The target is YoeB, a bacterial endoribonuclease and the toxin of a toxin-antitoxin pair.

Target sequence: MSKKRSKKLSKSPESPSNESLEQLDRSSVFEPDFREDLRFWIESDRKVALRIMDLVEAVMRDPFDGIGKPEPLKYLAANTWSRRITDEHRLVYEVYRDRVKFLQARFHYSR

Starting minibinder, 84 residues: GVESMSPDEKRKYYRALLLLKIELHDKLLAYLEAVETGLASAEERRAMALDIMEFIEGIFERFEVPEASARFMRADYAALKRAV

Modelled complex:
């Protein structure tokens, strides 16, 4: 009878690493479209602008959990996520090992 | 093609594509919810699936979609086609 092994160690959580993906110390990168969107909100609705900054701070603490119903976006680049700003508007960001790139903060549907 | 665009034209092009991908994502979630809950009739679910397929076709007609995204869109298109 050859060796027979089940994968019983796949759930071992103990790790001495300081680099869990959820706890990495990341920088923030604000793409041009995000900066334009934030300026729009500062000029048009200050409460929404402040909420966007709350969401950015929450993303930097934990990109995958927290306020705004974080949700992965399937059709975008890997590690692209969204959080709800309002019913109609989303904060869209990409999560990397060393940074978070904030792509936009306004839903621009043509109507 | 895209390689002939100015940097500003490329940015607007990719932002438009990004917004369509987000809308597609939302349409697919609404369809999956309709399937899971059973609250929509079979006819309504079929109409939703056909609408999403047409939306995906429209994206491919207007954009050179990067392969990473295109792969997921083609897979979802095929799954929707089987469902209708």
């Amino acid at each position: 009878m050859s060796k027979k092994r089940s994968k019983k160690l796949s759930k071992s959580p103990e790790s001495p690493s300081n680099e869990s993906l959820e706890q990495l110390d990341r920088s923030s990168v604000f793409e041009p479209d995000f900066r334009e969107d934030l300026r729009f909100w500062i000029e048009s609705d200050r409460k929404v602008a402040l909420r966007i900054m709350d969401l950015v701070e929450a993303v930097m603490r934990d990109p995958f959990d927290g306020i705004g119903k974080p949700e992965p976006l399937k059709y975008l680049a890997a590690n692209t996520w969204s959080r709800r700003i309002t019913d109609e508007h989303r904060l869209v960001y990409e999560v990397y090992r060393d940074r978070v790139k904030f792509l936009q903060a306004r839903f621009h549907y043509s109507r | 093609g895209v390689e002939s665009m100015s940097p500003d034209e490329k940015r607007k092009y990719y932002r438009a594509l990004l917004l369509l991908k987000i809308e597609l994502h939302d349409k697919l979630l609404a369809y999956l919810e309709a399937v899971e809950t059973g609250l929509a009739s079979a006819e309504e679910r079929r109409a939703m699936a056909l609408d999403i397929m047409e939306f995906i076709e429209g994206i491919f007609e207007r954009f050179e979609v990067p392969e990473a995204s295109a792969r997921f869109m083609r897979a979802d298109y095929a799954a929707l086609k089987r469902a209708v």

The site on YoeB includes an acidic helix (Asp33, Glu36, Asp37), strand residues including Val92 and Gln104, and loops spanning Glu71 to Leu76 and Arg106 to Tyr109. All structures and binding effects here are computed, not measured. Each round compares one swap in the binder with the parent sequence, the best design up to that point.

## Round 1: H25Y

H25Y, in helix 1, is computed to be unfavorable and is dropped. The binder cannot be placed reliably with either histidine or tyrosine here, so contacts cannot explain the result.

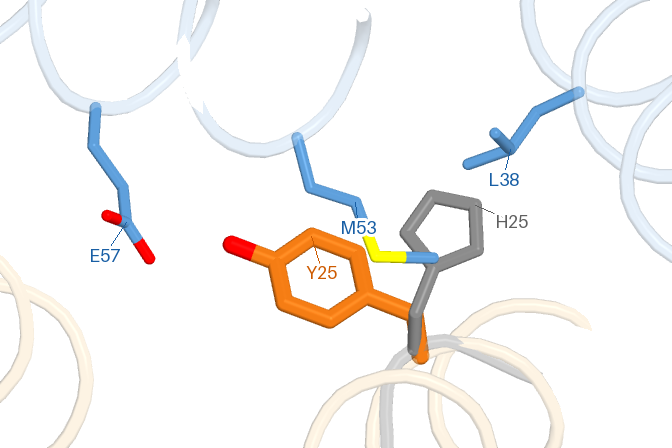
H25Y near target Leu38, Met53 and Glu57, with the parent overlaid on the variant's pose (old side chain gray, new orange, target blue). Here and below, any dashes link polar atoms that lie close in one sampled model; the text follows the consensus of the predictions, so the two can differ.

## Round 2: L19D

L19D, in helix 1, is expected to help greatly and enters the parent sequence. The binder now takes a well-defined position, with Asp19 against target Phe107 and hydrogen-bonded to Gln104 and the His108 backbone. A carboxylate can accept hydrogen bonds that leucine cannot, which probably anchors the helix.

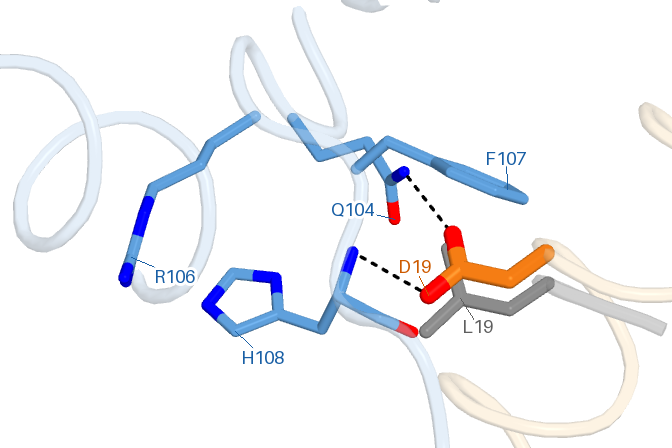
L19D with target Gln104, Arg106, Phe107 and His108.

## Round 3: R11V

R11V, in helix 1, is expected to hurt and is not kept. Binder Arg11 forms salt bridges with target Asp33 and Glu36, whereas valine only grazes Asp33, apparently lacking the reach and charge for this acidic patch.

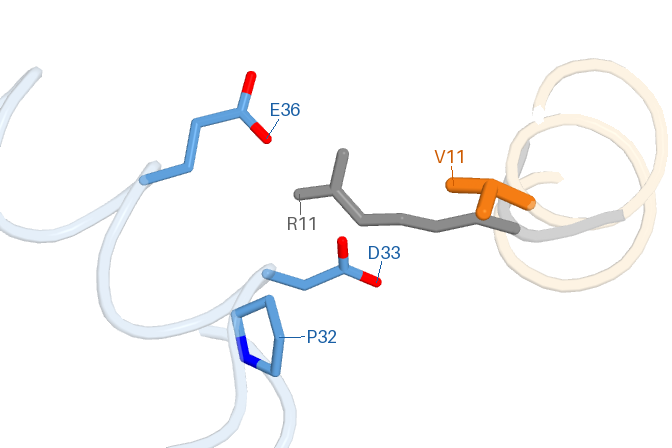
R11V with target Pro32, Asp33 and Glu36.

## Round 4: D19P

D19P is computed to be strongly unfavorable, so the binder keeps Asp19. The variant has no dependable placement. Proline cannot reproduce the hydrogen bonds to target Gln104 and His108, and it may also distort helix 1.

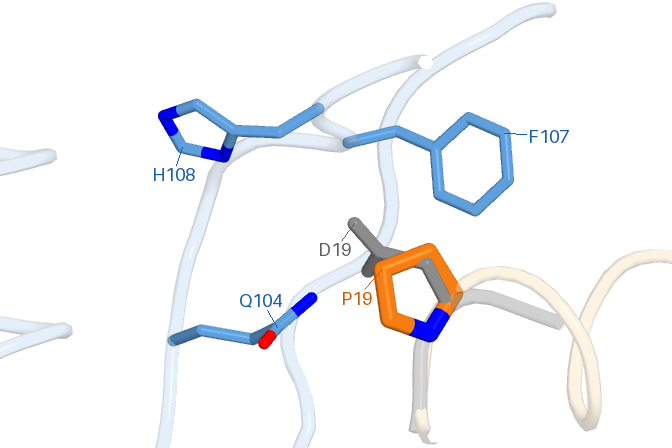
D19P overlaid on the parent's pose, with target Gln104, Phe107 and His108.

## Round 5: L28S

The helix 1 swap L28S is computed to be favorable and is carried forward. Leucine only brushes target Lys74 and Tyr75, while serine hydrogen-bonds to Tyr75. A small polar group seems to make better use of this spot beside the loop.

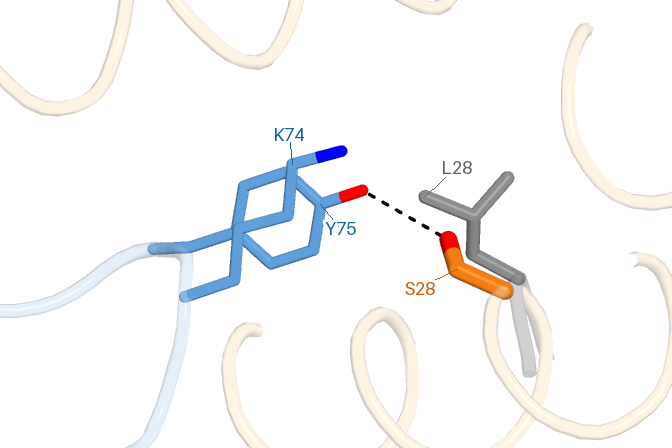
L28S with target Lys74 and Tyr75.

## Round 6: I22M

I22M, in helix 1, is expected to hurt badly and is discarded. Binder Ile22 rests on target Leu73, but the variant docks differently, with methionine against target Phe64 and Val95. The original arrangement may depend on isoleucine's compact, branched shape.

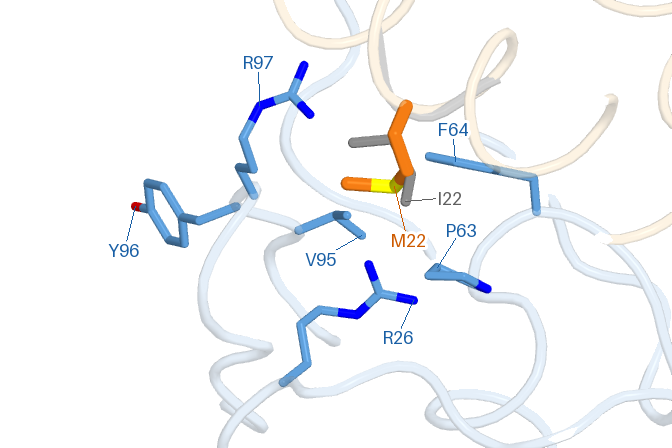
I22M with the parent overlaid on the variant's pose, near target Phe64 and Val95.

## Round 7: D19Y

D19Y is computed to be unfavorable, and the parent sequence stands. Binder Asp19 by now hydrogen-bonds to target Gln104 and the backbone of His108 and Tyr109. Tyrosine instead bonds to the Arg106 backbone and lies against Phe107 and His108, while binder Leu20 loses contact with Tyr109. The large ring probably fits this loop less well.

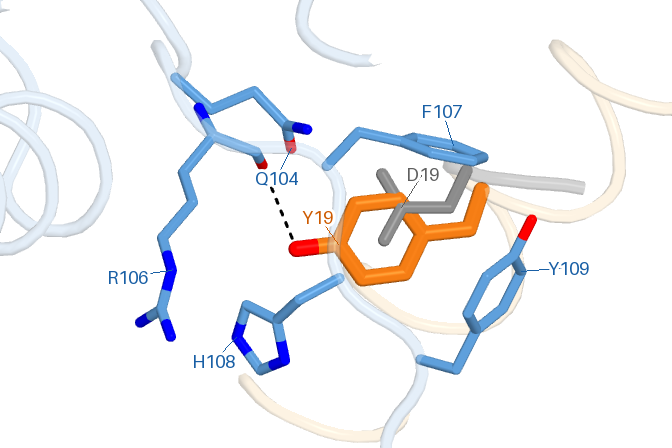
D19Y with target Gln104 and Arg106 to Tyr109.

## Round 8: R11L

R11L is expected to hurt and is set aside. Leucine hardly reaches target Asp33, and the salt bridges to Asp33 and Glu36 disappear. Together with valine, this suggests that a nonpolar side chain cannot replace the long, charged arginine.

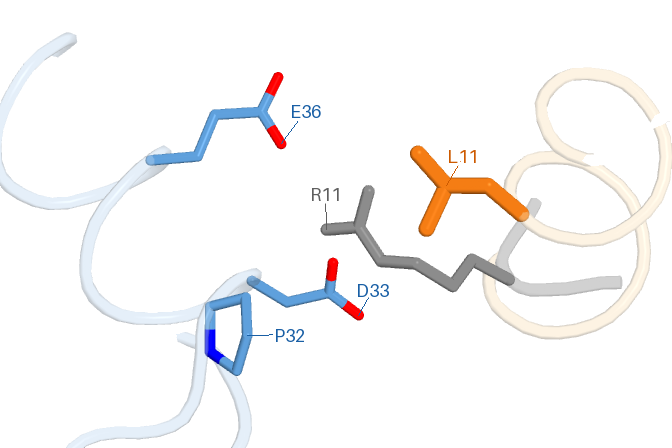
R11L with target Pro32, Asp33 and Glu36.

## Round 9: L18M

In helix 1, L18M is computed to be highly unfavorable and is rejected. Binder Leu18 nestles among target Leu76, Val92 and Gln104, and with methionine no reliable docking emerges. Both side chains are hydrophobic, so shape is the likelier cause.

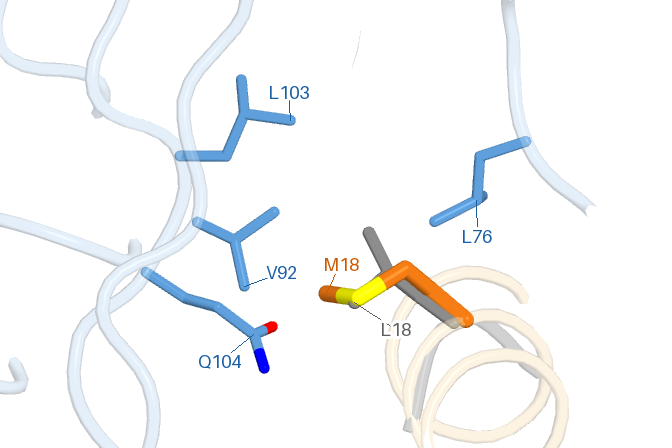
L18M overlaid on the parent's pose, with target Leu76, Val92, Leu103 and Gln104.

## Round 10: D76S

D76S, in helix 3, is expected to hurt severely and is not adopted. Binder Asp76 forms a salt bridge with target Lys74 and a hydrogen bond with Tyr75, whereas serine merely skims Tyr75. The binder shifts, its Arg15 losing target Asp33 and its Asp19 losing the bond to the Tyr109 backbone. Asp76 thus appears to keep distant contacts aligned.

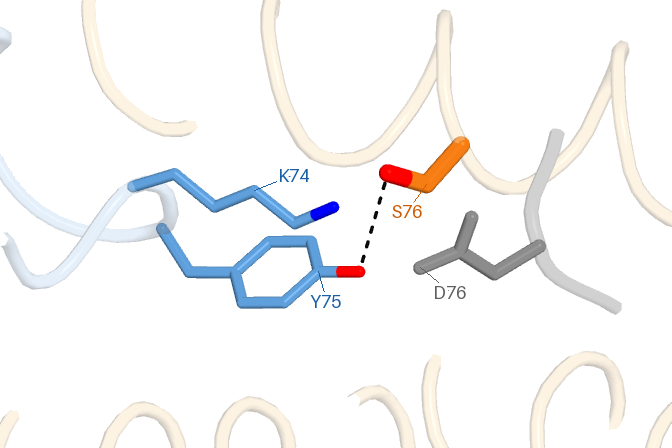
D76S with target Lys74 and Tyr75.

## Round 11: D19V

D19V is computed to be unfavorable, so aspartate stays. Valine still contacts target Phe107 and Tyr109, but the hydrogen bonds to Gln104 and the loop backbone are gone. Packing seems to supply only part of this position's value.

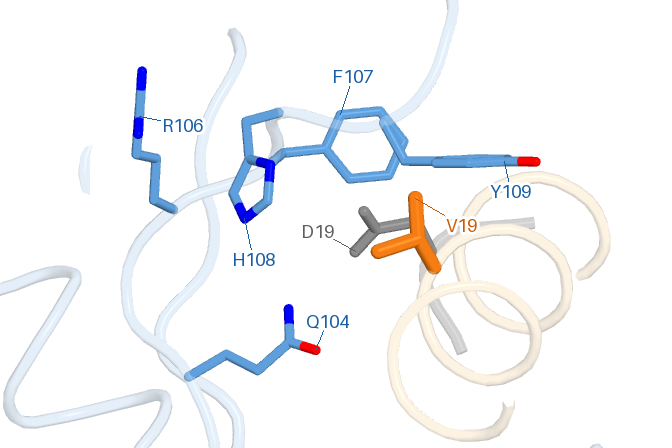
D19V with target Gln104 and Arg106 to Tyr109.

## Round 12: R15T

R15T, in helix 1, is expected to hurt and is dropped. Binder Arg15 forms salt bridges with target Asp33, Glu36 and Asp37, and hydrogen-bonds to Gln104, His108 and the Arg106 backbone. Threonine manages a hydrogen bond to Asp33 and contact with His108, but is probably too short and neutral to link the acidic helix and the loop as well.

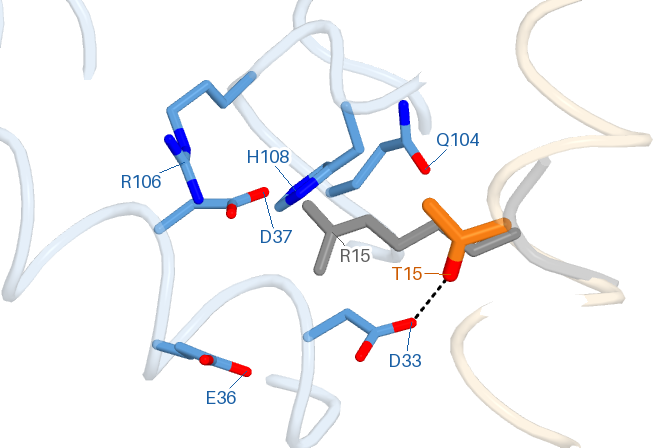
R15T with target Asp33, Glu36, Asp37, Gln104, Arg106 and His108.

## Round 13: I22W

I22W is computed to be unfavorable, and the binder retains Ile22. The docking changes again, trading target Leu73 for Arg26, Pro63, Phe64, Val95 and Arg97. Tryptophan may be too bulky for the original site, and its new contacts do not appear to compensate.

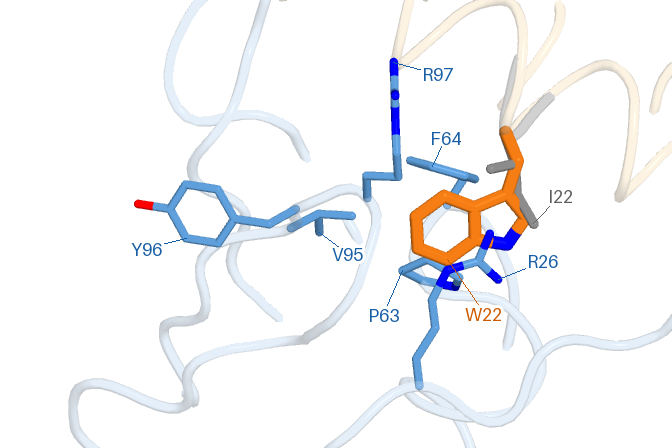
I22W with the parent overlaid on the variant's pose, near target Arg26, Pro63, Phe64, Val95 and Arg97.

## Round 14: F72V

F72V, in helix 3, is expected to help and joins the parent sequence. Phenylalanine contacts target Tyr75, while valine meets both Lys74 and Tyr75. Binder Arg11, Ala16 and Ser28 also gain packing against target Asp33, Tyr109 and Tyr75, respectively. The smaller side chain may let the binder settle closer.

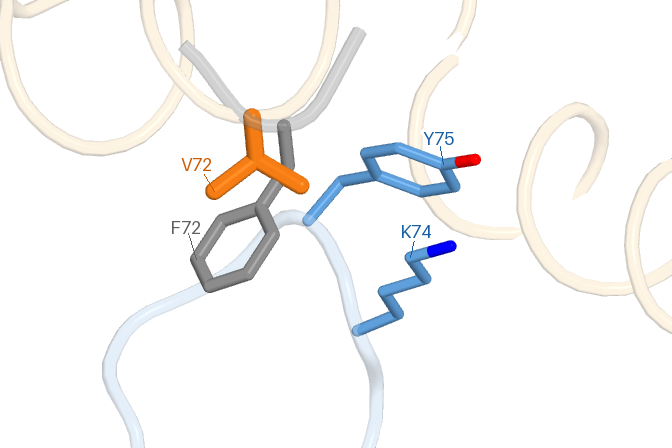
F72V with target Lys74 and Tyr75.

## Round 15: D19P

On the updated parent sequence, D19P is expected to hurt greatly and is again rejected. This time the binder docks, with proline against target Phe107 and Tyr109, but aspartate's hydrogen bonds are missing. Binder Ala16 and Leu20 also lose Tyr109, consistent with a local disturbance of the helix.

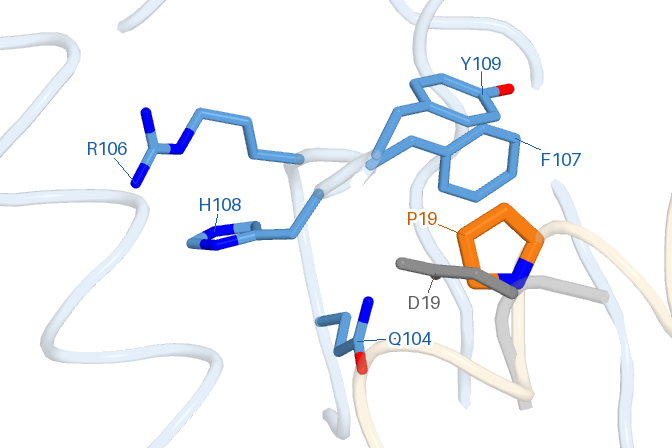
D19P with target Gln104 and Arg106 to Tyr109.

## Round 16: L18F

L18F is computed to be strongly unfavorable and is discarded. Leucine's fit against target Leu76, Val92 and Gln104 gives way to an uncertain placement of the whole binder. The space there is plausibly too tight for an aromatic ring.

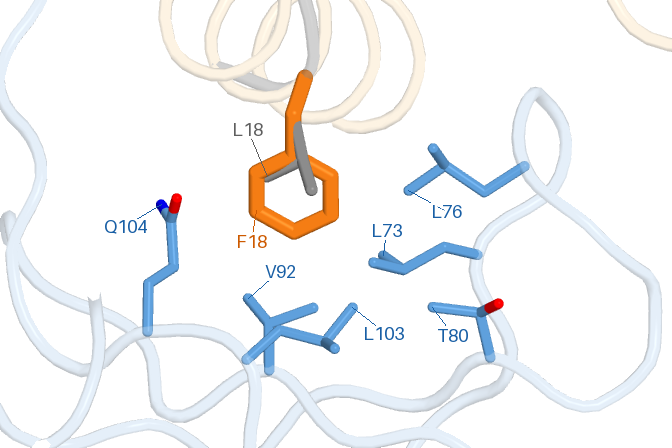
L18F overlaid on the parent's pose, with target Leu73, Leu76, Val92 and Gln104.

## Round 17: R15K

R15K is expected to hurt, so arginine remains. Lysine hydrogen-bonds to target Gln104, His108 and the Arg106 backbone but lacks arginine's salt bridges to Asp33, Glu36 and Asp37. Binder Arg62 also loses its packing against target Tyr109. Charge alone seems insufficient, perhaps because only the broad guanidinium group engages helix and loop together so fully.

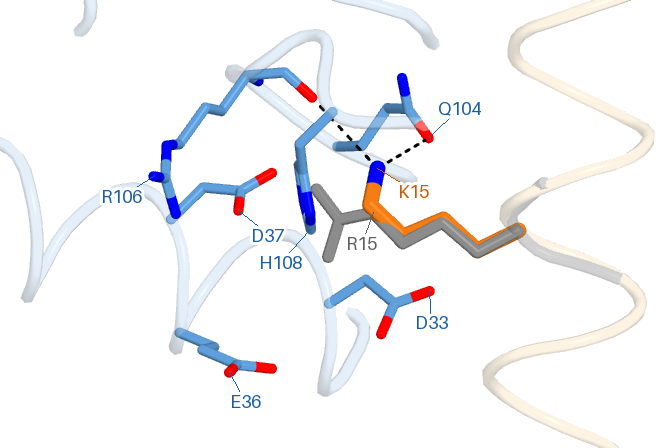
R15K with target Asp33, Glu36, Asp37, Gln104, Arg106 and His108.

## Round 18: L18M

Repeated with F72V in place, L18M is still computed to be highly unfavorable and is not kept. Replacing the leucine that sits against target Leu76, Val92 and Gln104 again leaves the docking unresolved, which supports a need for its particular shape.

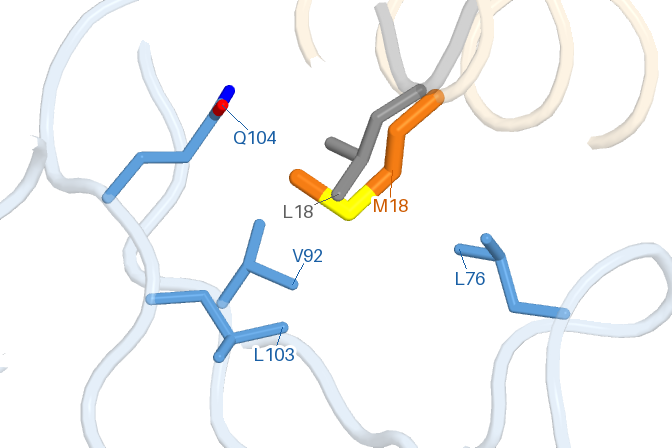
L18M overlaid on the parent's pose, with target Leu76, Val92, Leu103 and Gln104.

## What YoeB wants from a binder

The best design is L19D/L28S/F72V. It is computed to be far more favorable than the start, and its interface is predicted with confidence.

Final sequence: GVESMSPDEKRKYYRALLDLKIELHDKSLAYLEAVETGLASAEERRAMALDIMEFIEGIFERFEVPEASARVMRADYAALKRAV

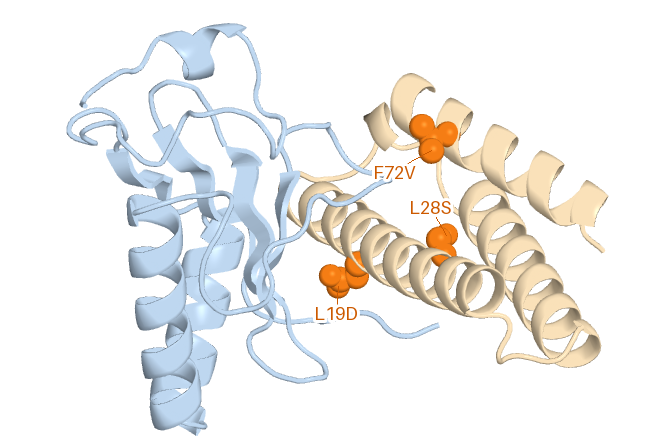
The final complex, with YoeB pale blue, the binder pale orange and the L19D/L28S/F72V side chains as orange spheres.

The predictions favor an interface carried mainly by binder helix 1. Arginine is preferred at positions 11 and 15, facing the target's acidic helix, although in the final model only Arg15 forms salt bridges there and Arg11 simply rests against Asp33. Position 19 favors aspartate, a short hydrogen-bond acceptor for target Gln104 and the backbone of His108 and Tyr109. Branched hydrophobic side chains do best at 18 and 22, with leucine against target Leu76 and Val92 and isoleucine against Leu73.

Around target Lys74 and Tyr75, the predictions favor a small hydroxyl side chain at binder position 28, a compact hydrophobic one at 72 and a carboxylate at 76.

They argue against shortening either arginine, removing the charge at 76, or placing nonpolar or aromatic residues at 19, especially proline or leucine. They also disfavor methionine and the aromatic rings tried at 18 and 22, where even a seemingly conservative swap unsettles or moves the modelled binder.